# Reading side-chain changes in a minibinder for prophage PssSM-02

The starting design is a helical minibinder of 78 residues that lays its fourth helix against a helical surface of the target, prophage PssSM-02, with support from its first and third helices. Every structure and outcome here is predicted, and none rests on a binding measurement.

Target sequence: MPLNKPNQELHRDLQGLASDLKWSAVELMRIAERLSLAGNEHDAQAVIRICQVMQAGEDRLVEYGDEVKVGRISRAQPDKAQ

Starting binder: GLEETIRQLRAAETPEEVGRIVRDFLERYGTEENKREFEKQYNRMLRSPTKSRPDLKAFISYSVVHVKEIMREAEARQ

Along helix 4, binder residues A58, S61, Y62 and V65 cover a patch that includes the target's V26, M29, E33 and I48. Salt bridges flank this patch, with binder D55 meeting target K22 at one end and binder K68 meeting target E41 at the other. Helix 3 reaches the target's Q52, Q55, E58 and D59, while helix 1 approaches its E33.

## Round 1: R44I

What happens when isoleucine replaces an arginine on helix 3? The variant scores far below its parent, the best design so far.

Binder R44 forms salt bridges with target E58 and D59, and it both rests against Q55 and hydrogen-bonds to that residue's backbone. Isoleucine can supply none of the polar links, which probably explains why no reliable complex is predicted.

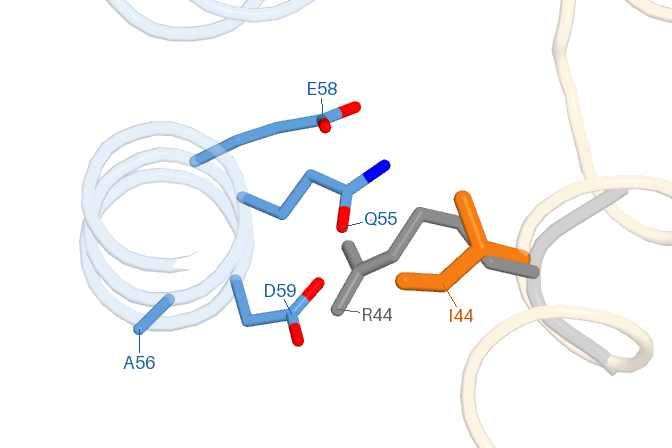
R44I laid onto the parent's pose near target Q55, E58 and D59, with the old side chain gray, the new one orange and target residues blue. Each close-up shows one of several predicted models, with close polar atoms joined by dashes; the text counts only contacts that most of the models share.

## Round 2: Y62S

Can serine's hydroxyl stand in for tyrosine's on helix 4? By the score, Y62S is greatly inferior.

The binder's tyrosine lies against target M29 and I48 and hydrogen-bonds to Q52. With serine, the binder's placement becomes uncertain, likely because both the ring's nonpolar surface and its reach are gone.

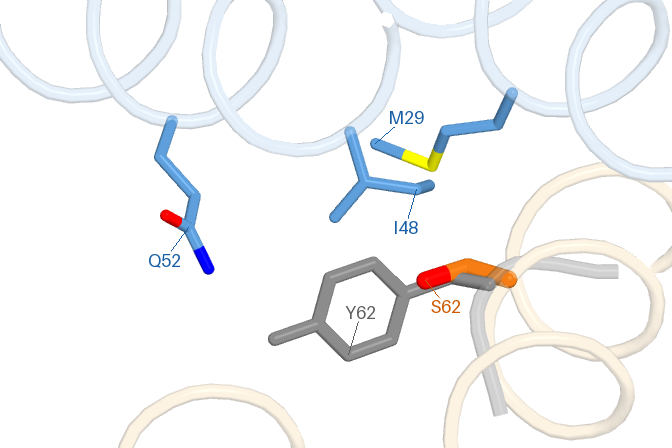
Y62S beside target M29, I48 and Q52.

## Round 3: A58E

How does glutamate fare one helical turn earlier? It scores far below the parent.

Binder A58 nestles against target V26 and M29, whereas the variant has no dependable docked arrangement. A larger, charged group would plausibly crowd this nonpolar spot and be costly to strip of water.

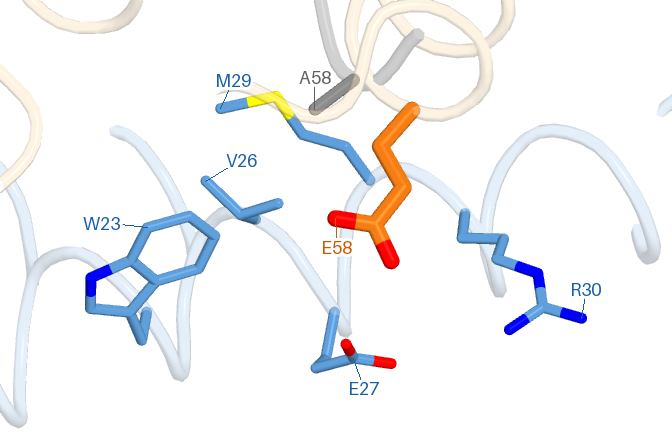
A58E among target W23, V26, E27, M29 and R30.

## Round 4: D55E

Does one extra methylene matter if the charge stays the same? D55E scores far above the parent and is carried forward.

Binder D55 pairs with target K22 and touches W23. Glutamate keeps both contacts and also lies along K22, suggesting that its length fits this end of helix 4 better. Farther along, binder V64 gains contact with target E33 and binder K68 bonds to the backbone of target S36, while binder V65 leaves target A44 and I48. The benefit may therefore include a resettling of the helix.

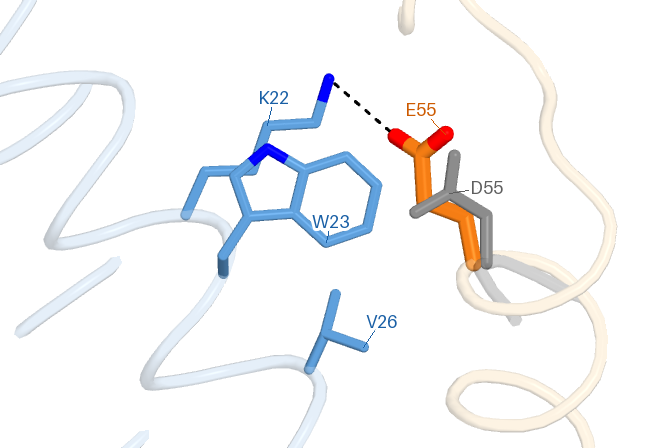
D55E with target K22, W23 and V26.

## Round 5: V65Y

What does an aromatic ring do at binder position 65? The result is far inferior by the score.

In the parent, valine fits against target A32 and E33. Tyrosine leaves the complex poorly defined, perhaps because the helices sit too close for its ring.

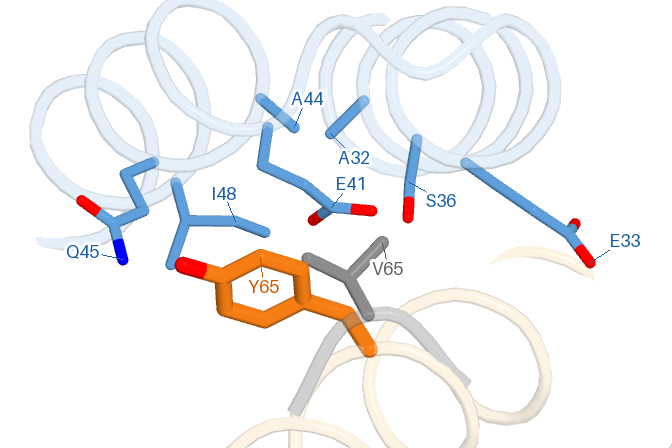
V65Y amid target residues including A32, E33, A44 and I48.

## Round 6: S61R

How does arginine do opposite the target's acidic E33? S61R lands far below the parent in score.

Binder S61 touches and hydrogen-bonds to both R30 and E33 of the target. No trustworthy placement emerges with arginine, whose bulk and positive charge near R30 may outweigh any attraction to E33.

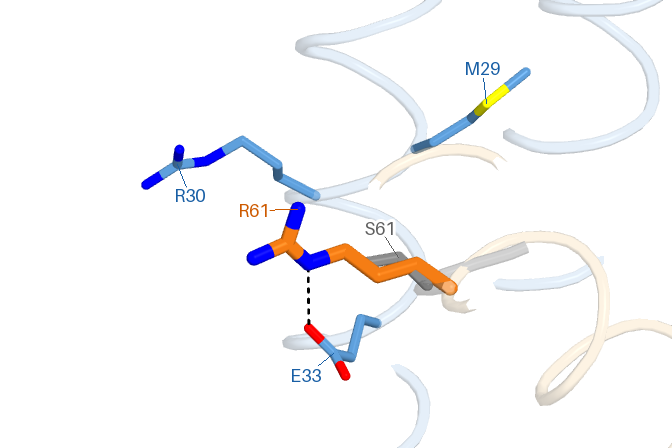
S61R facing target M29, R30 and E33.

## Round 7: R44E

What follows from reversing the charge at binder position 44? This variant is greatly inferior by the score.

An acid now replaces the partner of target E58 and D59, and the prediction cannot place the binder reliably. Repulsion may contribute, but since neutral isoleucine also fares badly, losing arginine's interactions is the simpler shared explanation.

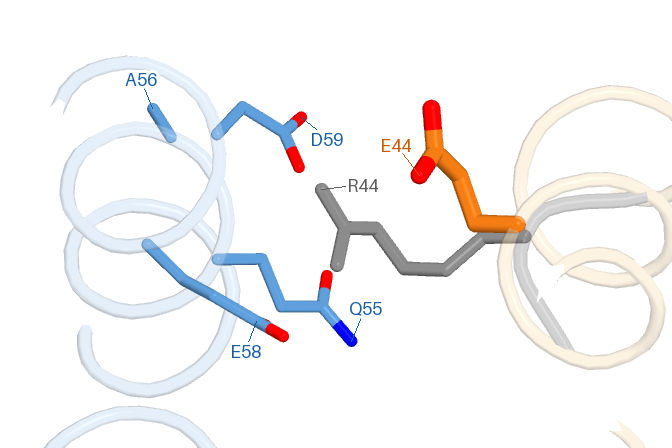
R44E laid onto the parent's pose beside target Q55, E58 and D59.

## Round 8: R10H

And if histidine replaces an arginine on helix 1? R10H is superior by the score, and the variant becomes the parent.

The salt bridge from binder R10 to target E33 becomes a hydrogen bond from H10. A shorter, less flexible partner may be cheaper to hold in place, though the contacts alone do not explain the gain.

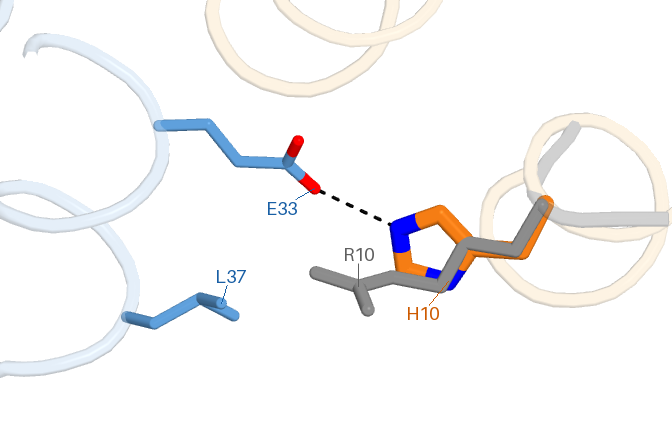
R10H near target E33 and L37.

## Round 9: S52F

What comes of placing phenylalanine in a binder loop near the target's W23? The design scores far below the parent.

Binder S52 only grazes W23, and the variant yields no convincing complex. Losing so faint a contact hardly explains this; the loop may need a small or polar residue to keep its shape.

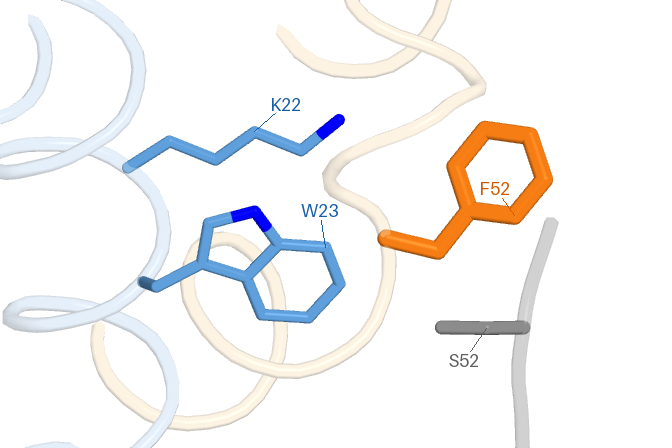
S52F laid onto the parent's pose by target K22 and W23.

## Round 10: S61V

Would compact, nonpolar valine suit binder position 61? It is inferior by the score.

Valine still touches target E33 but gives up serine's hydrogen bonds and its contact with target R30. Binder H10 loses its bond to E33, binder K57 trades R30 for a salt bridge with E33, and binder V65 gains target Q45 and I48. The new contacts apparently do not repay the lost polar network.

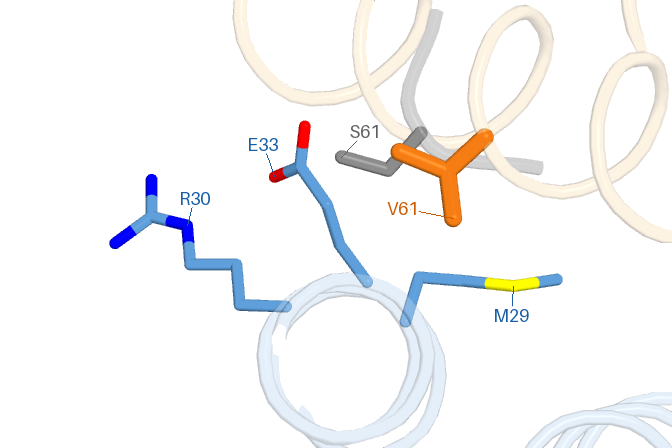
S61V against target M29, R30 and E33.

## Round 11: Q41N

Does shortening an amide on helix 3 make a difference? The score is about level, and the parent keeps Q41.

Glutamine hydrogen-bonds to target Q55, while asparagine finds no lasting partner on the target. Meanwhile binder S48 gains a hydrogen bond to target K22, and binder E55 stops lying along that lysine. Either the Q55 bond matters little or these shifts offset one another.

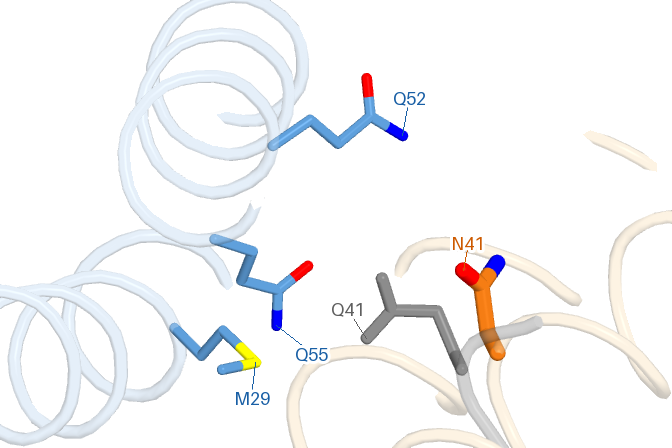
Q41N with target M29, Q52 and Q55.

## Round 12: E55R

Can another long side chain, arginine, serve at binder position 55? By the score it is far inferior.

Glutamate touches target W23 and pairs with K22. Arginine would set a positive charge against that lysine, and the binding arrangement becomes uncertain. Taken with D55E, this suggests that length helps when the charge is complementary.

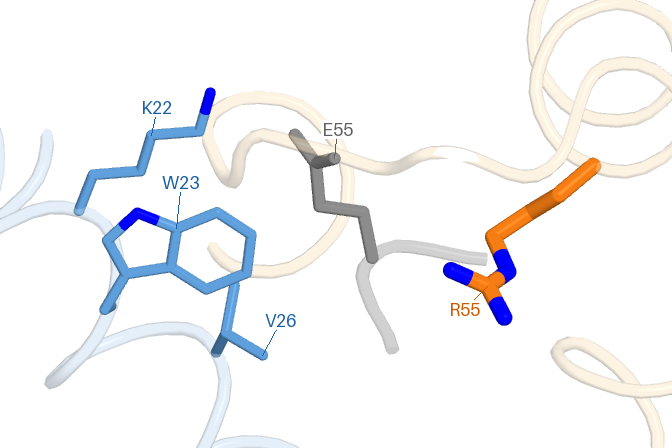
E55R laid onto the parent's pose near target K22, W23 and V26.

## Round 13: S61Y

What if binder position 61 carries its hydroxyl on a ring? S61Y scores below the parent.

Tyrosine spreads over target M29, R30 and E33 but makes neither of serine's hydrogen bonds, and binder K57 loses contact with R30. As with valine, packing seems a poor substitute for those bonds.

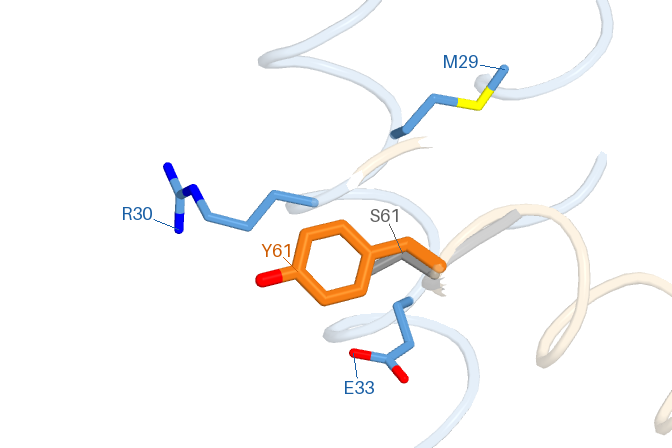
S61Y beside target M29, R30 and E33.

## Round 14: I6L

How much does swapping isoleucine for its isomer on helix 1 matter? The two designs score about alike, so I6 stays.

Neither residue keeps a contact with the target, and leucine presumably fills a similar role within the binder.

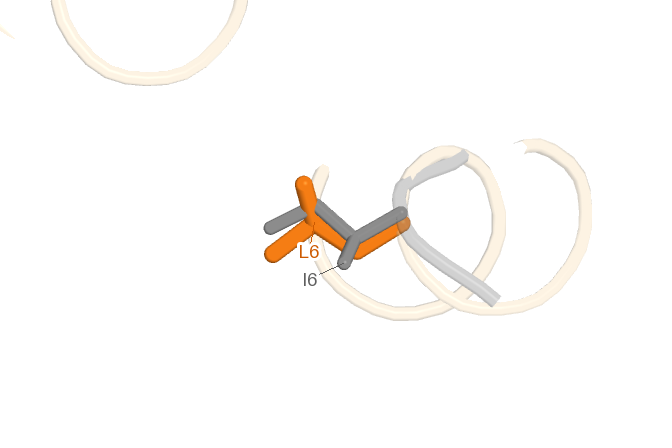
I6L, with no target residue close enough to be drawn.

## Round 15: S61N

Can asparagine, which also forms hydrogen bonds, take over from serine? It scores far below the parent.

Serine's bonds to target R30 and E33 give way to a complex that cannot be modelled with confidence. Size alone is no explanation, since the larger tyrosine does less harm. All four replacements point to a preference for serine's particular geometry, with a hydroxyl close to the backbone.

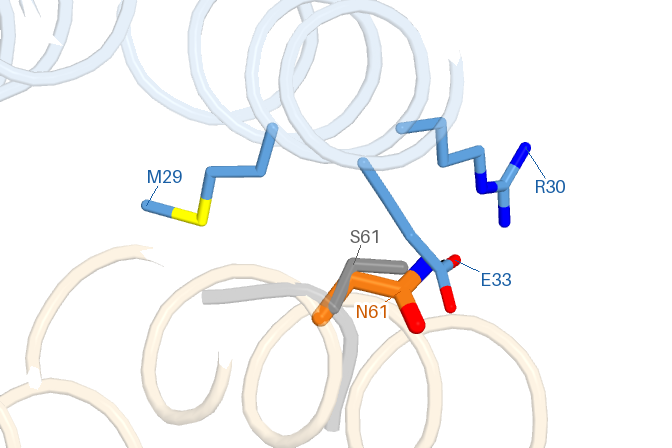
S61N near target M29, R30 and E33.

## Round 16: E69R

What does a charge reversal do late in helix 4? E69R scores above the parent and is kept.

Both the old and new binder residues rest against target Q45, so that contact leaves the gain unexplained. Positive charge may suit the neighbourhood of target E41, although R69 forms no salt bridge with it.

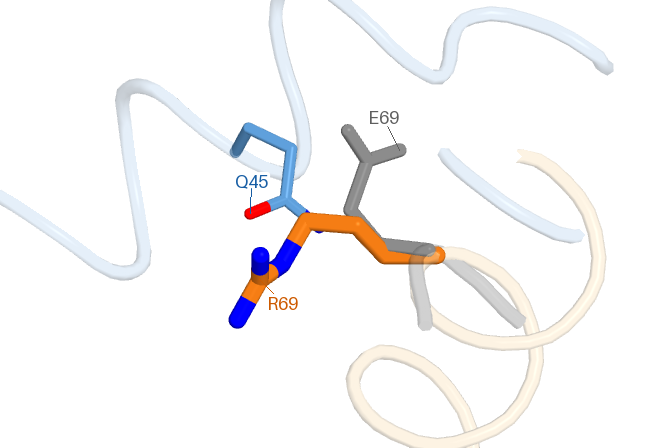
E69R next to target Q45.

## The resulting design and the target's preferences

The best design overall combines D55E, R10H and E69R. It scores far above the start, and its interface is predicted with confidence.

Final binder: GLEETIRQLHAAETPEEVGRIVRDFLERYGTEENKREFEKQYNRMLRSPTKSRPELKAFISYSVVHVKRIMREAEARQ

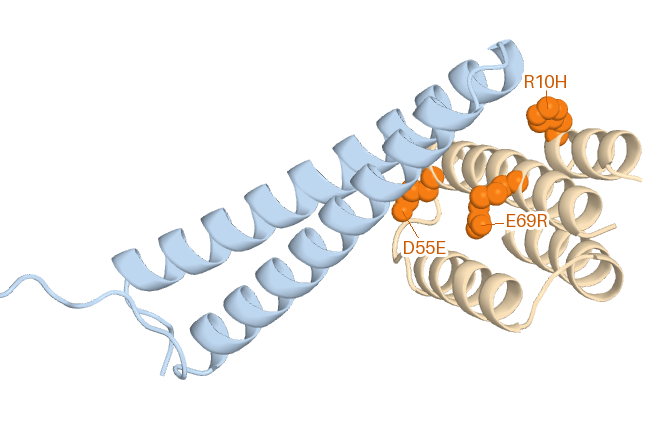
The whole final complex, with the target pale blue, the binder pale orange and side chains that differ from the start as orange spheres.

In the middle of binder helix 4, the predictions favor a close fit: small A58 against target V26 and M29, serine at 61 by target R30 and E33, aromatic Y62 over target M29 and I48, and compact V65 against target A32 and E33.

Around this centre they favor complementary charges, with binder R44 facing target E58 and D59 and binder E55 reaching target K22. Binder K68 and R72 also pair with target E41 in the final model, though neither is tested alone. Histidine is preferred to arginine at binder position 10 and arginine to glutamate at 69, while the conservative changes at 6 and 41 make little difference.

The predictions argue against replacing binder R44 or S61, shrinking Y62, putting an acid at 58 or a positive charge at 55, and adding aromatic bulk at 65 or at loop position 52.